A nanobody against a carrier domain-containing protein from Rhodobacterales

The surface that the nanobody covers on its target, a carrier domain-containing protein from Rhodobacterales, is mostly helical. A leucine, a phenylalanine and a methionine form a nonpolar patch among acidic and small polar side chains. All structures and binding outcomes described here are computed by a model, not measured.

Target sequence: MKSVRSVVIDALDSTIGIRSNPVFFDALTEGRDIELVALEVDSLTRFETLMQIEEALDIEIDDDEMMAQETLDGLIRYVEALAGRTAEVDA

Starting nanobody: QVQLQESGGGLVQPGGSLRLSCAASGSLSSFNAMGWYRQAPGKQRELVAAILSNGRTFYADSVKGRFTISRDNAKNTVYLQMNSLKPEDTAVYYCTARSRADYSDYWGQGTQVTVSS

Predicted starting complex, target first:
Amino acid sequence: MKSVRSVVIDALDSTIGIRSNPVFFDALTEGRDIELVALEVDSLTRFETLMQIEEALDIEIDDDEMMAQETLDGLIRYVEALAGRTAEVDA
Amino acid sequence: QVQLQESGGGLVQPGGSLRLSCAASGSLSSFNAMGWYRQAPGKQRELVAAILSNGRTFYADSVKGRFTISRDNAKNTVYLQMNSLKPEDTAVYYCTARSRADYSDYWGQGTQVTVSS
């Protein structure tokens, strides 16, 4: 099972090629956080990314709450909480 | 090479309805997301409605409850049903799609919608 971090980064790589941008690739490799506004993701691409995360983790993400996250680490922690909440319910 | 072609725009009175169509030259199943943006003169282009490959939809708050996006995979066409139109809906409407295979943004040429007494 992929980690939530890997799922989120894979989705961003699929939609905006985050690993292909040297600035973001260096930050990801070094474990540095990234401000989500710096990714310059438009609304449709955001929904595409959200869908990929939802399908990979079998969860439902509220777009308004996703938009409230300011950084990549913040988004990952938010998604981790959702995945844990859903897993606890299913258990 | 994907091409998107919009149709169905025109002049309509406030409270009227229009149905926009976006025909794709390829299979709709090749797209992660499709949607409609609009742009009024001098304003930024804004997302109006989106439909994702899993069927989930999104609407801008300004059109929620009035507009409905749908798709017909057999005809490779996405629709925007626009009801209860208001003068502020006047804009050029653009169909757009996002491909899983190449990270490409595809855009139609645009269709004018004018809501005026």

Numbering is sequential along each chain and follows no antibody scheme. At the start, binder residues A33, Y37, L47, L52, N54 and F58 cover the patch made by target L44, F47 and M51, while binder N32, R56 and R98 meet target E48, E54 and D42, respectively. Each variant is made from the best design so far, called the incumbent, and is compared with it. All replacements are in the binder.

1. R56->W, in CDR2, is expected to reduce affinity sharply. The arginine forms a salt bridge with target E54, which the bulky, neutral indole cannot reproduce. The variant has no reliably modelled position on the target, so the lost charge pair is a likely cause but cannot be confirmed from new contacts.

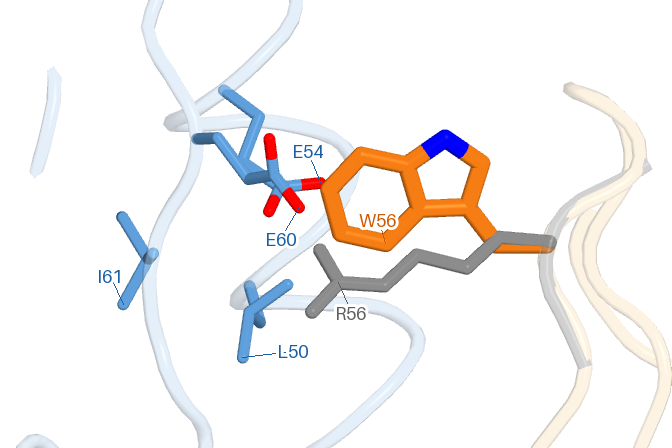
R56->W laid onto the earlier pose near target E54 and E60, with the old side chain gray, the new one orange and target residues blue. Here and below, any dashes link polar atoms that lie close in one sampled model; some don't hold up in repeat predictions, and the text doesn't count them.

2. With R100->E in CDR3, predicted affinity decreases. R100 has no persistent partner on the target and the variant's placement is uncertain, so contacts do not explain the result. Reversing a positive charge may make the binder less compatible with an acidic surface.

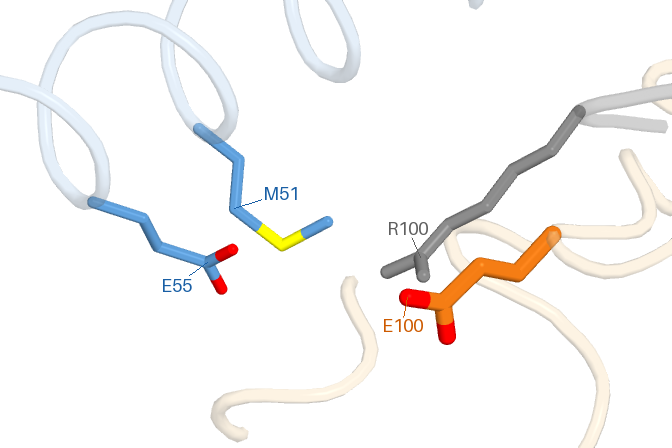
R100->E, shown with target M51 and E55.

3. F58->L in CDR2 brings a large decrease in predicted affinity. The original ring rests against target F47, and with leucine the model finds no dependable binding arrangement. Leucine is nonpolar too, which suggests that this contact needs the breadth or flat face of an aromatic ring.

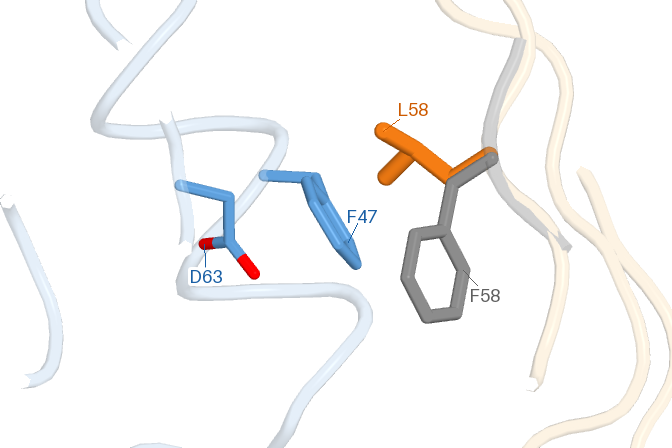
F58->L superimposed on the earlier pose, with target F47 and D63.

4. Predicted affinity falls steeply with R56->S. Serine is too short and lacks the charge to replace the salt bridge to target E54, and the complex becomes poorly defined. Since a small side chain fares badly as well, the bulk of tryptophan is unlikely to be the whole explanation for variant 1.

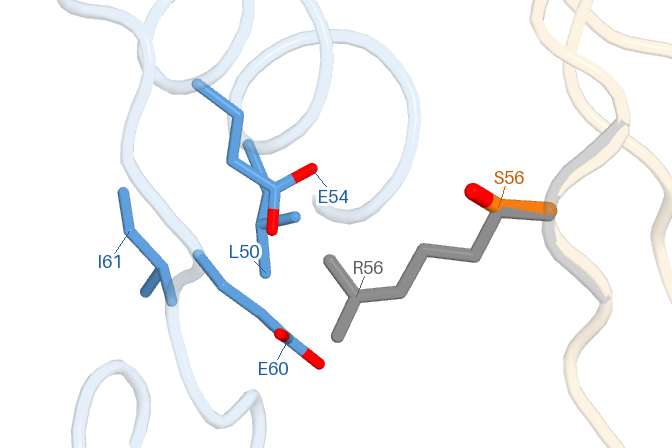
R56->S laid onto the earlier pose, with target L50, E54, E60 and I61.

5. A50->D, in CDR2, is expected to reduce affinity greatly. The alanine only grazes target L44, and the aspartate variant cannot be placed with any certainty. A carboxylate beside the nonpolar patch would probably have to shed water without gaining a partner, so even a lightly engaged position can restrict the chemistry it accepts.

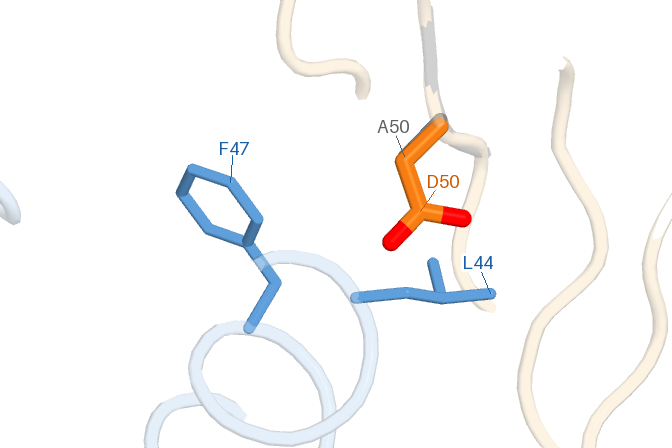
A50->D in the frame of the earlier pose, beside target L44 and F47.

6. R56->Y causes a large drop in predicted affinity. Tyrosine can donate a hydrogen bond but cannot form the ion pair with target E54, and no clear binding mode emerges. Neutral replacements of quite different shapes share this outcome, pointing to a need for the charge and reach of arginine.

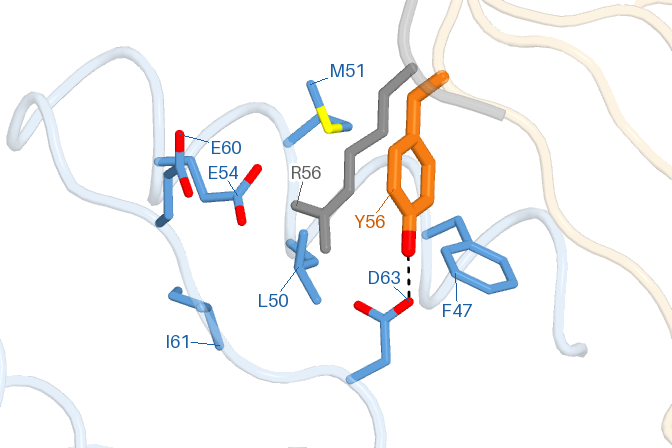
R56->Y among target residues including F47, M51 and E54.

7. N54->K, in CDR2, leaves predicted affinity essentially unchanged. Lysine keeps the contact with target M51 and adds a salt bridge to E55. Binder L52 and S53 gain contacts with target E48, while binder N32 moves its hydrogen bond from E48 to the backbone of target S14. Binder R98, however, loses its salt bridge to target D42 and its contact with L44. Gains and losses may cancel, and the starting design remains the incumbent.

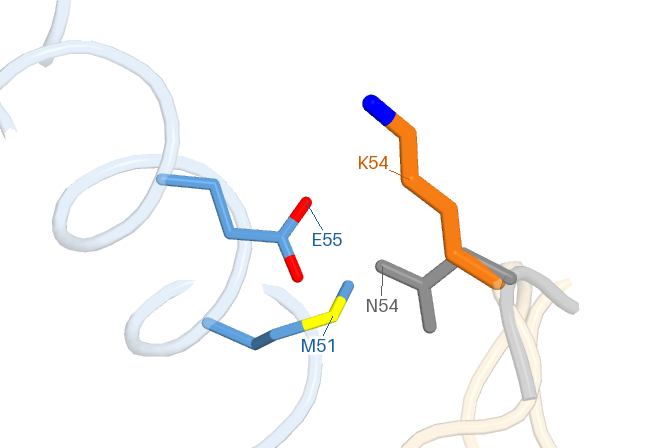
N54->K with target M51 and E55, the old binder laid onto the new pose.

8. Y103->Q in CDR3 is expected to reduce affinity. The tyrosine lies along target D13, S14 and T15 and forms a hydrogen bond to the D13 backbone. The glutamine variant has no well-defined placement, perhaps because a smaller side chain covers this stretch less effectively.

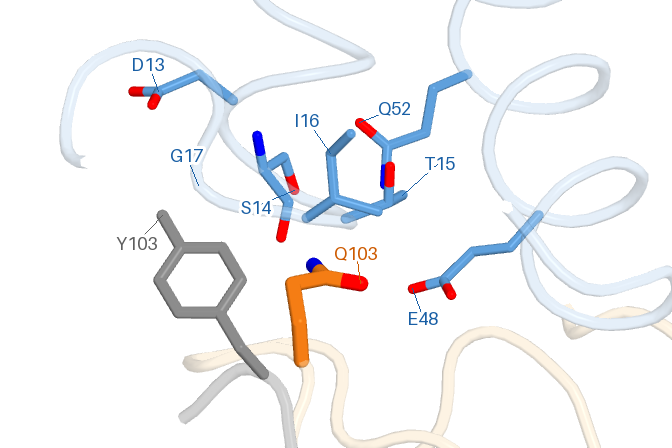
Y103->Q superimposed on the earlier pose, with target D13 through G17.

9. With N32->L in CDR1, predicted affinity increases. Leucine gives up the asparagine's hydrogen bond to target E48 but stays against that residue and also reaches target T15. E48 now takes hydrogen bonds from the backbone and side chain of binder S53 and touches binder A33. Better nonpolar packing, with the carboxylate still satisfied, plausibly outweighs the contacts that binder R98 loses with target D42, L44 and T45. This variant becomes the incumbent.

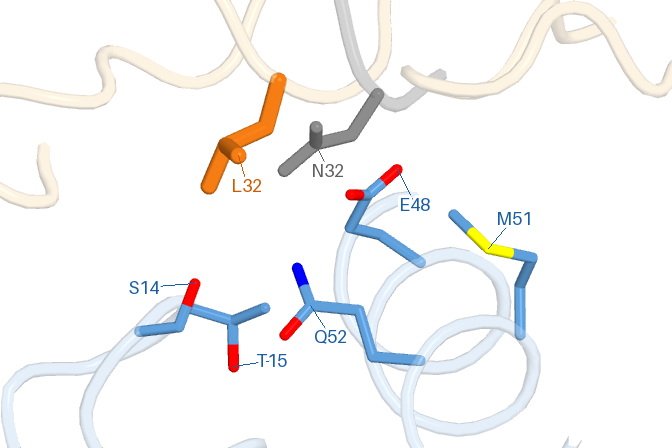
N32->L, shown with target S14, T15 and E48.

10. L32->I/S53->A lowers predicted affinity markedly. Isoleucine branches closer to the backbone than the leucine that meets target T15 and E48, and alanine removes the CDR2 hydroxyl that bonds to E48. Either change could account for the uncertain complex that results, and their effects cannot be separated.

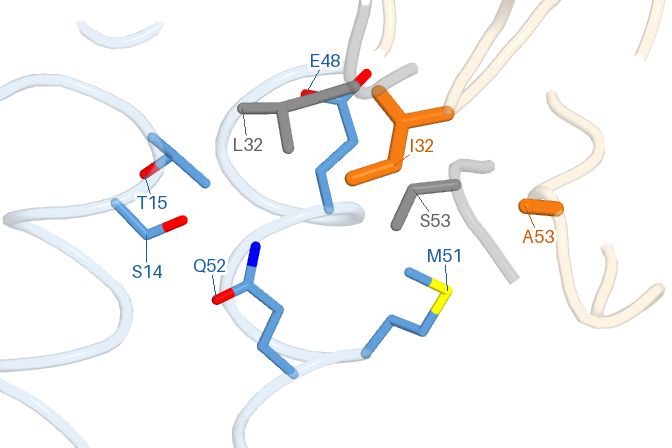
L32->I/S53->A, with target T15, E48, M51 and Q52.

11. Y103->R is expected to reduce affinity severely. In the incumbent, the tyrosine contacts target S14, I16 and G17, whereas the arginine variant has no trustworthy modelled position. A flexible, charged chain appears unable to stand in for the ring with the rest of the binder as it is, though the contacts do not show why.

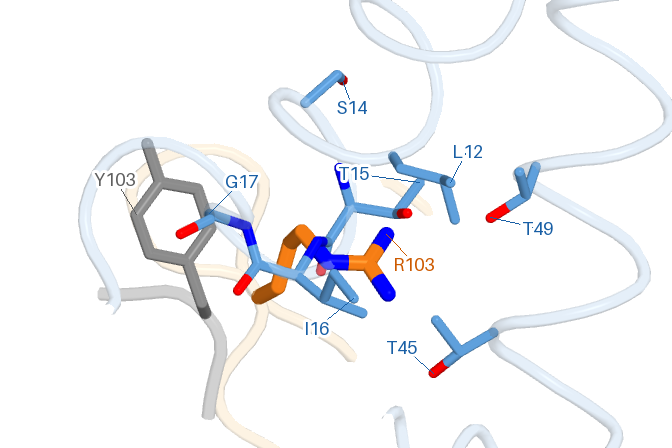
Y103->R laid onto the earlier pose, near target S14, T15, I16 and G17.

12. Predicted affinity decreases greatly with L52->I/D105->Q. L52 in CDR2 sits against target F47 and M51, while D105 in CDR3 lies near the like charge of target D42. Neutralizing D105 should in principle ease repulsion, so suspicion falls on the altered branching at position 52. The variant's placement is unresolved, however, and neither replacement is tested alone.

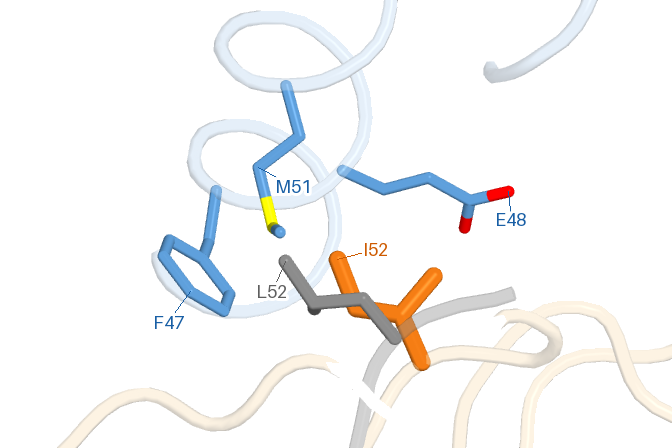
L52->I, with target F47, E48 and M51.

13. F58->L/R98->M produces a steep loss of predicted affinity. It removes both the aromatic contact with target F47 and the CDR3 arginine that now forms a hydrogen bond to the target T15 backbone, and no convincing complex is modelled. F58->L is damaging by itself in variant 3, so this result says little about methionine at position 98.

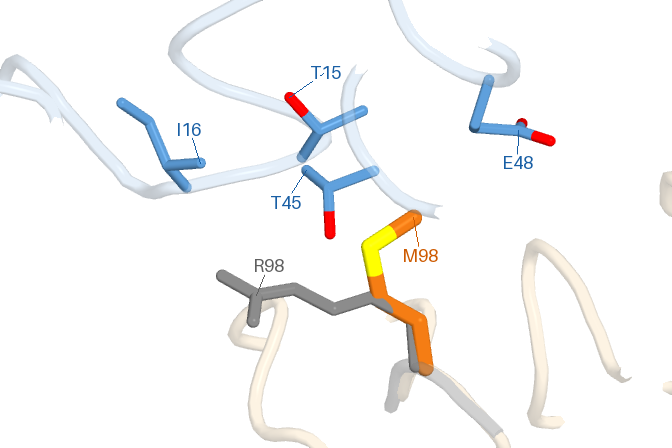
R98->M superimposed on the earlier pose, with target T15, I16, T45 and E48.

14. S53->N/Y103->I is expected to reduce affinity by a wide margin. Asparagine may not match the geometry of the serine's hydrogen bonds to target E48, and isoleucine may not span target S14, I16 and G17 as tyrosine does. With both changed and the binding mode unclear, the loss cannot be assigned to either.

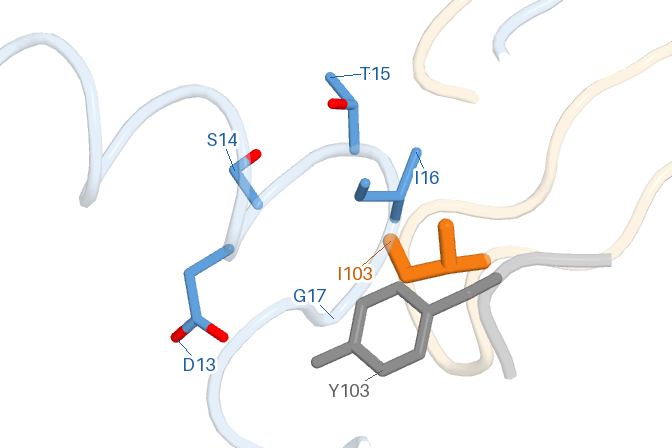
Y103->I in the frame of the earlier pose, with target D13 through G17.

15. With R98->S, predicted affinity decreases. The hydrogen bond to the target T15 backbone disappears, and serine makes only glancing contact with target L44 and T45. Although binder L52 gains a contact with target E48, the short side chain probably leaves the space at position 98 underfilled. The incumbent still carries N32->L alone.

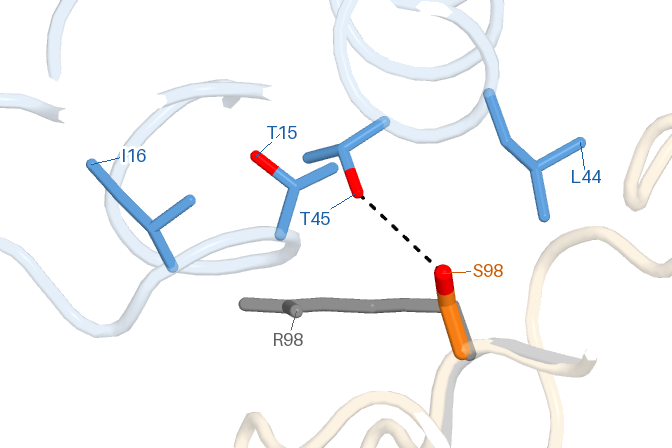
R98->S, shown with target T15, I16, L44 and T45.

16. A33->G/F58->Y sharply lowers predicted affinity. Glycine removes the CDR1 methyl group that touches target L44 and E48 and makes the backbone more flexible, while tyrosine adds a hydroxyl to the ring facing target F47. The glycine looks the more disruptive change, but the variant yields no reliable structure of the complex and does not isolate it.

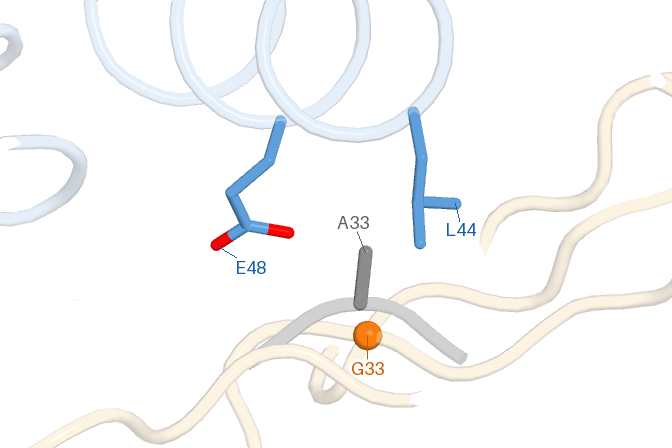
A33->G laid onto the earlier pose, beside target L44 and E48.

17. R98->L is expected to enhance affinity. In place of the arginine's hydrogen bond to the target T15 backbone, leucine nestles against target T15, T45 and E48, and binder Y103 gains a contact with T15. Taken with the serine result, this suggests that the site rewards nonpolar bulk against the carbon atoms of these polar residues. The new incumbent carries N32->L/R98->L.

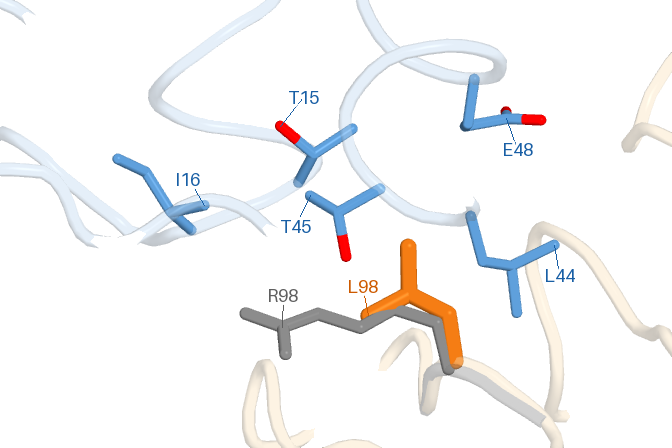
R98->L, with target T15, L44, T45 and E48.

18. With F58->Y/Y103->R, predicted affinity increases, and the variant becomes the incumbent. Y58 preserves the aromatic contact with target F47. R103 lies along target T15, I16 and G17, giving up the S14 contact and forming no salt bridge, while binder L47 gains a contact with target L44. Neither replacement can be credited alone. The contrast with variant 11 suggests that arginine at position 103 depends on its setting, which now includes L98 and Y58.

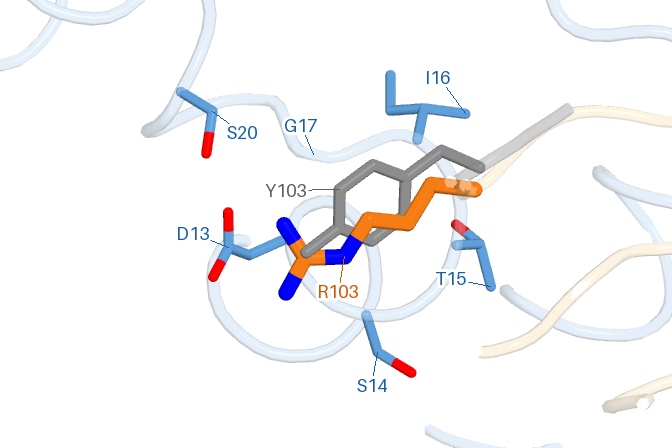
Y103->R, shown with target T15, I16, G17 and S20.

The best design overall is variant 18, which carries N32->L/F58->Y/R98->L/Y103->R. Its predicted affinity is far higher than that of the starting nanobody, and its interface is modelled with confidence.

Final nanobody: QVQLQESGGGLVQPGGSLRLSCAASGSLSSFLAMGWYRQAPGKQRELVAAILSNGRTYYADSVKGRFTISRDNAKNTVYLQMNSLKPEDTAVYYCTALSRADRSDYWGQGTQVTVSS

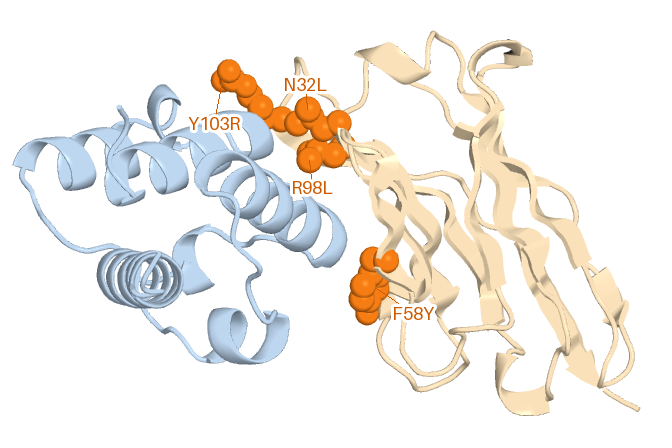
The whole final complex, with the target pale blue, the binder pale orange and the side chains that differ from the start as orange spheres.

The predictions favor a binder that covers target L44, F47 and M51 with closely fitted nonpolar surface. Binder A33, Y37, L47 and L52 provide it, together with an aromatic ring at position 58. Beside this patch, leucines at binder positions 32 and 98 are each favored over the original polar residues, and both lie against target T15 and E48.

Around that core, the favored designs supply partners for the target's acids: binder R56 for target E54, and binder S53 for target E48. In the final model, binder N54 and R56 also engage target E55, although lysine at position 54 brings no predicted gain where it is tried. Position 103 appears to need a long side chain along target T15 to G17, either tyrosine or, in the company of L98 and Y58, arginine.

The predictions argue against a neutral residue at binder position 56, leucine at 58, serine at 98, glutamine at 103, and new acids at 50 or 100. Isoleucine at 32 or 52, glycine at 33 and replacements of S53 also call for caution, though that evidence comes only from paired changes.